# Nanobody variants against a Pseudoalteromonadaceae response regulatory domain

The target is a response regulatory domain-containing protein from Pseudoalteromonadaceae, possibly represented here by a single domain.

Target sequence: MSHTIVIVDDDEAILRALNRLLKADFILILFTNPLEAIKYAKENEIDLVISDLLMPNIDGLNLLEQFKQIQPDCSRMLLTGYADLETSKSAIKQNIAHLITSKPWDNFELVMLIRLLIENSCLRKKML

Starting nanobody: EVQLLESGGGLVQPGGSLRLSCAASGFDFSLYAMSWVRQAPGKGPEWVSGISGLGSIKYYADSVQGRFTISRDNSKNTLYLQMNSLRAEDTAVYYCARLGWFYREISDSLWRKISRGQGTLVTVSS

The two are predicted to dock like this:
Amino acid sequence: MSHTIVIVDDDEAILRALNRLLKADFILILFTNPLEAIKYAKENEIDLVISDLLMPNIDGLNLLEQFKQIQPDCSRMLLTGYADLETSKSAIKQNIAHLITSKPWDNFELVMLIRLLIENSCLRKKML
Amino acid sequence: EVQLLESGGGLVQPGGSLRLSCAASGFDFSLYAMSWVRQAPGKGPEWVSGISGLGSIKYYADSVQGRFTISRDNSKNTLYLQMNSLRAEDTAVYYCARLGWFYREISDSLWRKISRGQGTLVTVSS
């Protein structure tokens, strides 16, 4: 019934803000460490992963690449305060990320985007 | 422990080609983005190219775009750099590093902290 969102960001304040925004409607699994998020995805079905781009060791693009291999039907979103046009084109073109959006965000807009991404993952899973 | 060992360097004429290899061990290679970083004599480290853990995303510094190709073989835990159309300014010690592409400006403190090999020397000279 409730959809599961994995959120990865090394900034705990961002995780707390997203938790306050989303916890009433979704099951949220929060990580500051991308390796723990990857381990979780190997054992648990996920509808959406949201990742920051700039993280040490395993950046957000690398993380979303791993999620694509592990759970290809899950939706994948970058939520970052850093924009790189060439990186954005590559991530979308390679189907690594479905959406890239910025911090700070508008709460209403972000929730709408998240619901659309989750609907898309549900449709992909039903096509099997 | 993380171990990275570069090989394939040597002396080559301008316009020539070399293929560098980096053998990795001590960590789950396919989970990590990898980079090539070079250091010319008397210069600081310069990021050259990077590749995502599964290889679907590759990046290049403007100075090498179109001439160098990064690749990896995760079944052999090996990173590669194919260098074509080599120029004198490509002369440097080349390092394999466990480093994401966003660290293109490599500070002294970052350089000391990253996992990297001992390097392989590439000399491009007439």

The site on the target spans a helix carrying Leu61, Asn62, Glu65, Gln66 and Gln69, a helical stretch from Glu86 to Gln94, and loop residues including Leu53, Leu54, Ile58, Asp59, Tyr82 and Ile96. Numbering is sequential along each chain and follows no antibody scheme.

Every structure, and every gain, loss or tie, is a computational estimate rather than a measurement. Each variant is built on, and compared with, the best design so far, called the incumbent.

## 1. G53R

G53R ranks far lower than the starting design and is dropped. In CDR2, the backbone of Gly53 hydrogen-bonds to target Asn62 and Glu65. Arginine gives up those bonds, instead lying against Glu65 and Gln69 and bonding to Gln69, with the nanobody in a different pose. The original close approach probably leaves no room for a long side chain.

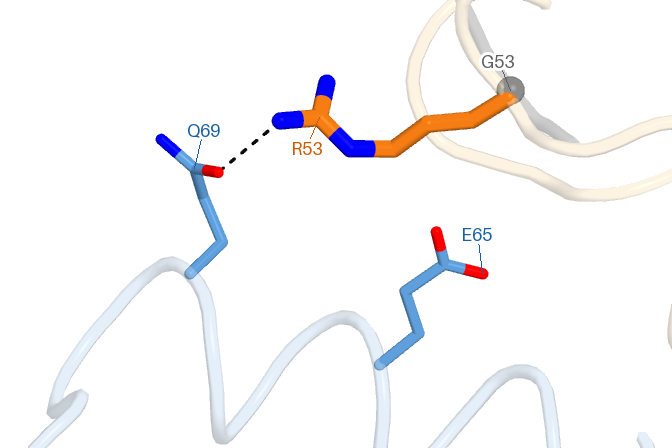
G53R near target Glu65 and Gln69, with the old binder laid onto the new pose, the old side chain gray, the new one orange and target residues blue. Each close-up shows one of several predicted models, with close polar atoms joined by dashes; the text counts only contacts that most of the models share.

## 2. S30A

S30A comes out about level in the prediction, so the incumbent stays. This CDR1 position hydrogen-bonds to target Gln66 through its backbone, which alanine does too. The serine hydroxyl appears dispensable.

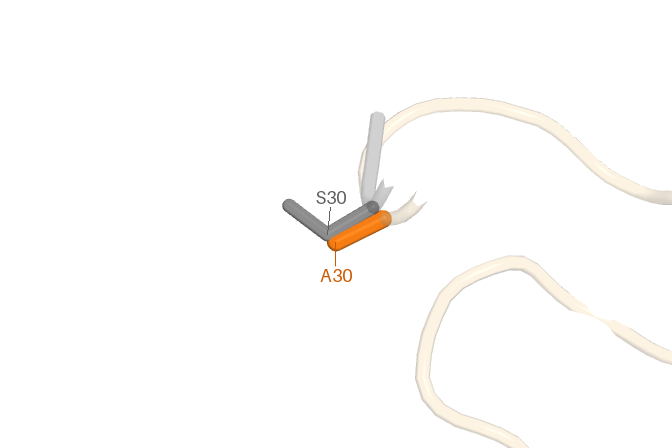
S30A, with no target residue close enough to be drawn.

## 3. L54T

L54T makes a much poorer predicted binder and is not kept. The binder's Leu54, in CDR2, rests against target Glu65, Gln66 and Gln69 while its backbone bonds to Glu65. The variant has no reliable modelled placement, so its contacts are unknown. Short, branched threonine may fail to cover the carbon stems of these polar side chains as leucine does.

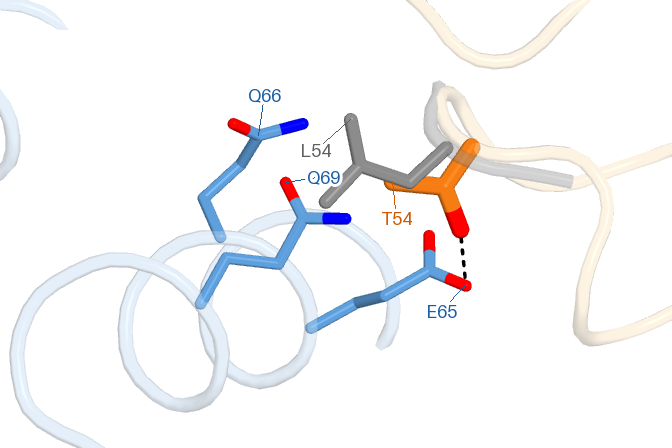
L54T with target Glu65, Gln66 and Gln69.

## 4. S56Y

With S56Y the design ranks lower, and serine stays. Ser56 in CDR2 bonds to target Glu65 through both backbone and side chain. Tyrosine keeps the backbone bond and leans on target Glu65 and Ile96, but the side-chain bond disappears. The added packing apparently cannot replace a small hydroxyl placed beside the carboxylate.

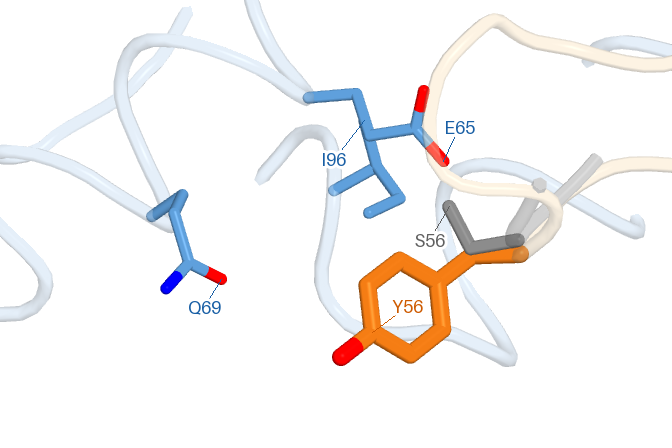
S56Y with target Glu65, Gln69 and Ile96.

## 5. S52K and W101Y

Together, S52K and W101Y come out far behind in the prediction and are discarded. In the incumbent, Ser52 of CDR2 bonds to target Glu65, and Trp101 of CDR3 contacts target Leu61, Asp84 and Thr87. The variant cannot be placed with confidence. Lysine may be too long despite its complementary charge, or tyrosine may cover too little surface, but their effects cannot be separated.

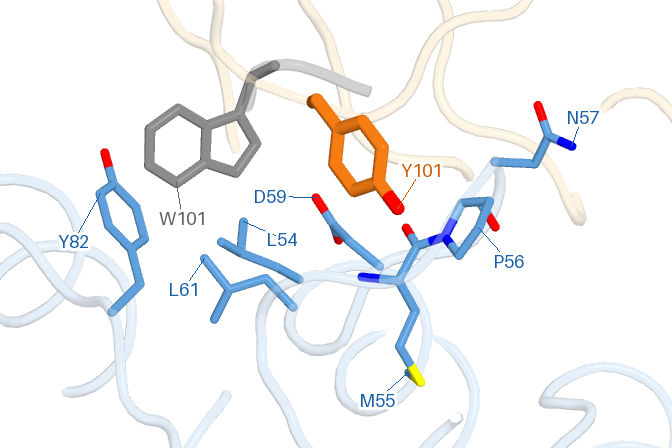
W101Y amid target residues including Leu54, Asp59, Leu61 and Tyr82.

## 6. S52H

S52H is a poorer predicted binder, leaving the incumbent in place. Histidine presses against target Leu61 and Glu65 but lacks serine's hydrogen bond to Glu65. As at binder position 56, exchanging that bond for bulk seems unfavorable.

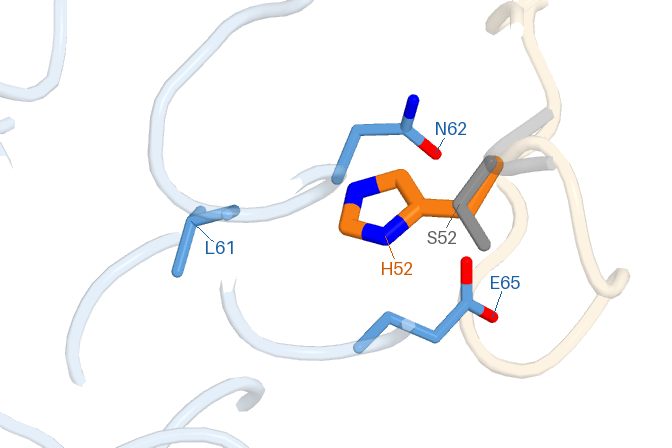
S52H with target Leu61, Asn62 and Glu65.

## 7. I57L

I57L ranks higher and becomes the incumbent. Ile57 in CDR2 touches target Leu61 and Ile96; leucine retains these and also reaches Ser90 and Gln94. Moving the branch point farther from the backbone plausibly fits the same hydrophobic volume better between the helices. The gain comes even though binder Trp101 loses contact with target Thr87.

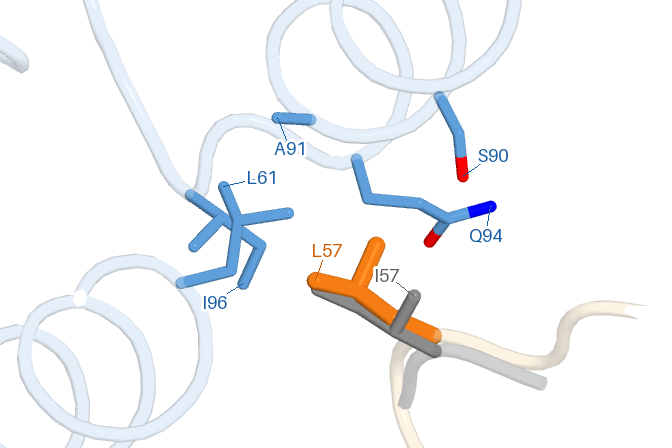
I57L with target Leu61, Ser90, Ala91, Gln94 and Ile96.

## 8. S56W and L57S

The pair S56W and L57S ranks far lower, and neither change is kept. Binder Trp56 lies along target Glu65, Lys68 and Gln69 without serine's side-chain bond. Binder Ser57 bonds to target Gln94 but surrenders leucine's packing. Elsewhere, binder Gly55 loses its backbone bond to Glu65, while Trp101 regains target Thr87. Both the weakened bonding and the lost hydrophobic cover could contribute.

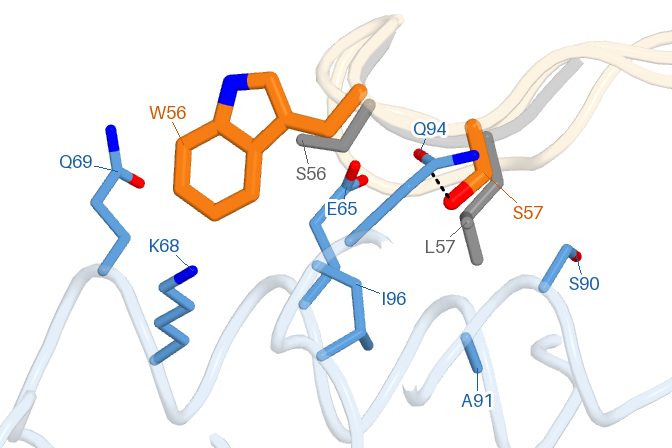
S56W and L57S with target residues including Glu65, Lys68, Gln69, Gln94 and Ile96.

## 9. G55R and G100N

Combining G55R with G100N leaves the ranking essentially unchanged, and the incumbent stands. Arg55 in CDR2 preserves the backbone bond to target Glu65. In CDR3, Asn100 settles against target Asp59, which glycine only grazes. Both positions seem to accept a side chain, although opposing effects could be cancelling.

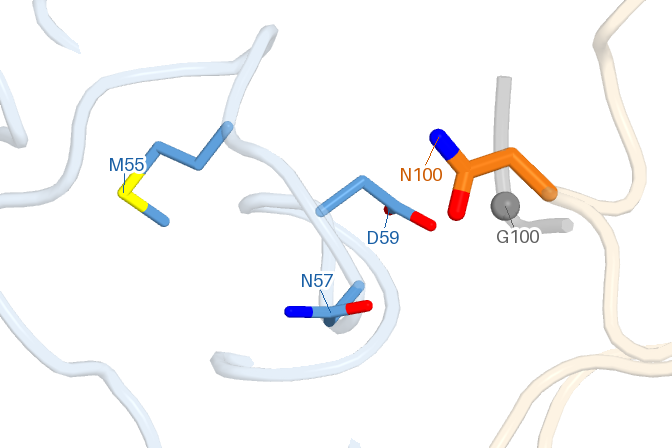
G100N with target Met55, Asn57 and Asp59.

## 10. L99G and I114L

L99G with I114L comes out ahead in the prediction, and both changes carry forward. Neither CDR3 position touches the target consistently, before or after. However, binder Trp101 now packs against target Asp59 and hydrogen-bonds to it. This suggests an indirect effect on how the loop presents tryptophan, which cannot be assigned to either change alone.

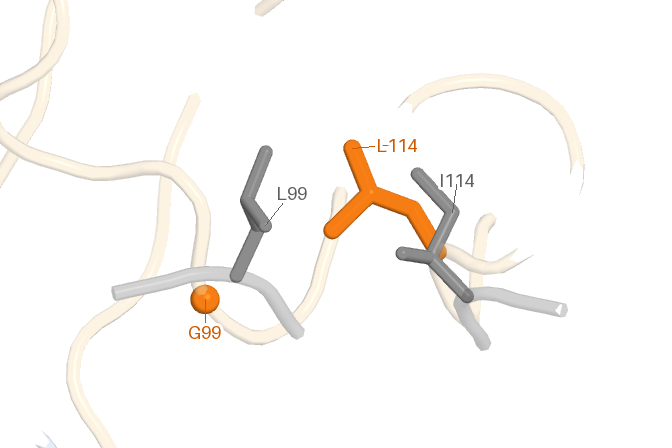
L99G and I114L, with no target residue near enough to be drawn.

## 11. Y32F and S56D

Y32F plus S56D gives a much poorer predicted binder, which is set aside. The incumbent's Tyr32, in CDR1, rests on target Ile58, and its Ser56 bonds to and touches target Glu65. No dependable pose emerges for the variant. Repulsion between aspartate and Glu65 is a plausible cause, though losing the tyrosine hydroxyl may also matter.

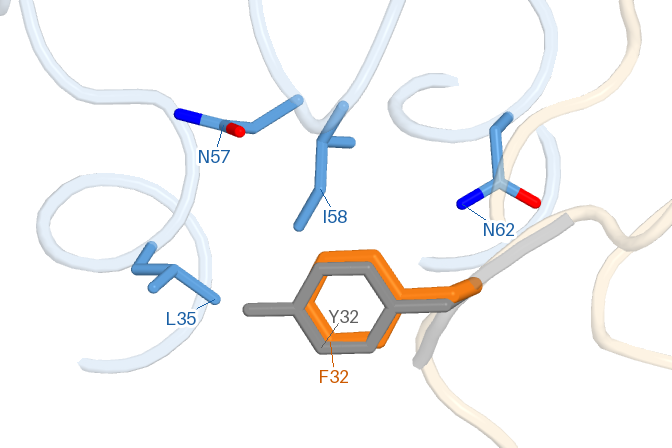
Y32F, with the variant laid onto the earlier design's pose, near target Leu35, Asn57, Ile58 and Asn62.

## 12. L54T

On the current incumbent, L54T again ranks far lower and is dropped. This time the contacts can be read: threonine only brushes target Glu65, losing leucine's backbone bond and its packing along Glu65, Gln66 and Gln69. Binder Gly55 also loses its bond to Glu65, and Leu57 leaves target Ser90. The binder's Leu54 therefore seems to help seat the surrounding loop.

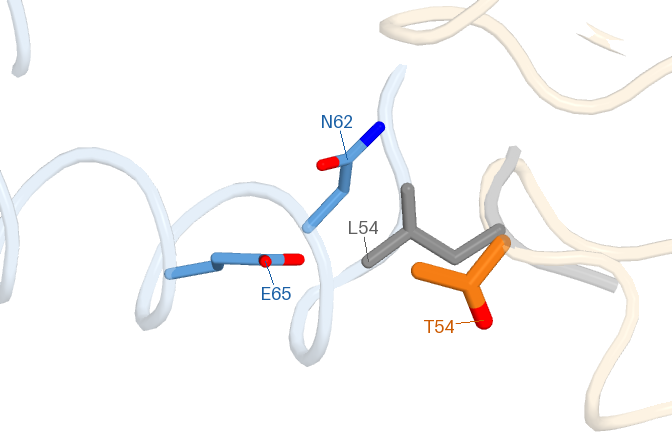
L54T beside target Glu65, with the old binder laid onto the new pose.

## 13. L57N

L57N falls far behind in the prediction, so leucine remains. Asparagine bonds to target Ser90 but gives up the packing against Leu61, Ser90, Gln94 and Ile96. Because the side chains are similar in size, this points to a need for nonpolar surface here.

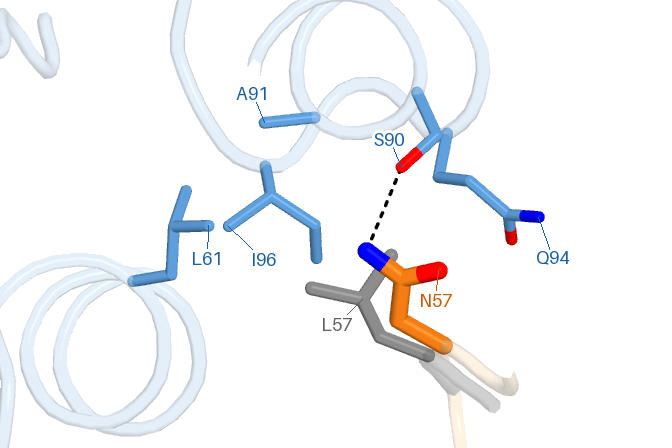
L57N with target Leu61, Ser90, Ala91, Gln94 and Ile96.

## 14. A33G

A33G yields a better predicted binder and is adopted. Either residue at this CDR1 position only skims target Asn62, so direct contacts do not explain the gain. Binder Leu31 trades its backbone bond to Asn62 for packing against target Ile58, and Tyr103 in CDR3 gains contact with target Tyr82. Removing the methyl group may let the loops settle differently.

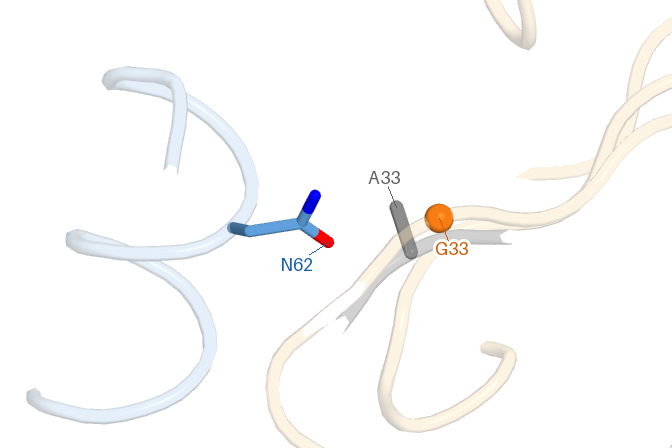
A33G beside target Asn62.

## 15. S52H

In this background S52H ranks far lower and is not kept. The incumbent's Ser52 still bonds to target Glu65, whereas the variant has no trustworthy pose. The direction agrees with variant 6 and suggests a preference for a small hydrogen-bond donor, but the contacts do not explain the larger penalty.

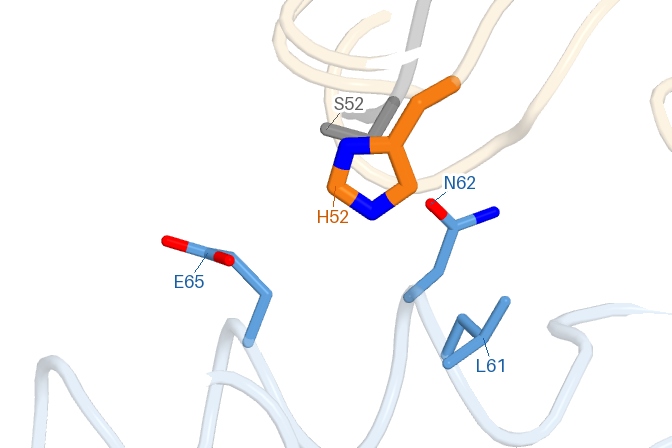
S52H with target Leu61, Asn62 and Glu65.

## 16. F102P

F102P comes out far behind in the prediction, and phenylalanine stays. Phe102 in CDR3 covers target Leu53, Leu54, Asp59 and Leu61, while proline reaches only Asp59. Binder Leu31, Ser56 and Tyr103 lose their respective contacts with target Ile58, Ile96 and Tyr82. Leu31 recovers its bond to target Asn62 and binder Tyr59 meets target Thr87, evidently without compensating. Uncovering the leucine patch is the likely cost, and proline may also distort the loop.

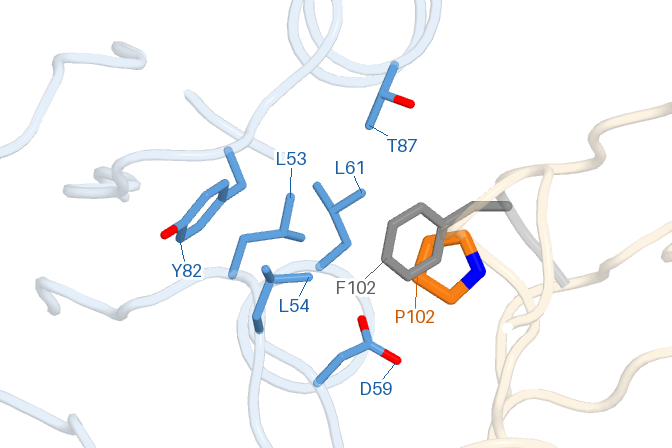
F102P with target Leu53, Leu54, Asp59, Leu61, Tyr82 and Thr87.

## The best design and what the target favors

Variant 14 is the best overall, carrying A33G, I57L, L99G and I114L. It ranks far higher than the start, and its interface is predicted with confidence.

Final sequence: EVQLLESGGGLVQPGGSLRLSCAASGFDFSLYGMSWVRQAPGKGPEWVSGISGLGSLKYYADSVQGRFTISRDNSKNTLYLQMNSLRAEDTAVYYCARGGWFYREISDSLWRKLSRGQGTLVTVSS

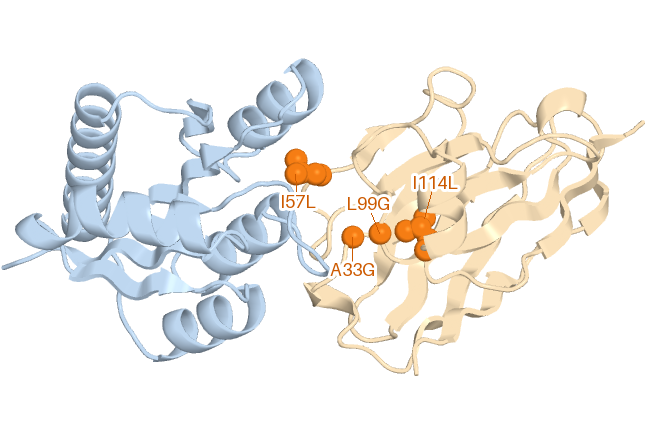
The final complex, with the target pale blue, the binder pale orange and side chains that differ from the start as orange spheres.

The predictions favor a CDR2 that fits closely around target Glu65, bonding through the backbone of binder residues 53 to 56 and the hydroxyls of Ser52 and Ser56. They favor glycine at binder position 53, leucine at 54 along the helix, and leucine at 57 against target Leu61 and Ile96.

In CDR3, the favored design places aromatic Phe102 over the target's leucine patch and Trp101 against target Asp59. Binder positions with little direct contact also deserve attention: Gly33, and Gly99 paired with Leu114, may help position the contacting residues. Positions 30, 55 and 100 appear tolerant of the changes tried.

The predictions argue against bulk at binder positions 52, 53 and 56, threonine at 54, polar residues at 57, proline at 102 and, less certainly, negative charge at 56. At this site, a new contact generally does not repay the loss of a Glu65 hydrogen bond or of well-fitted hydrophobic packing.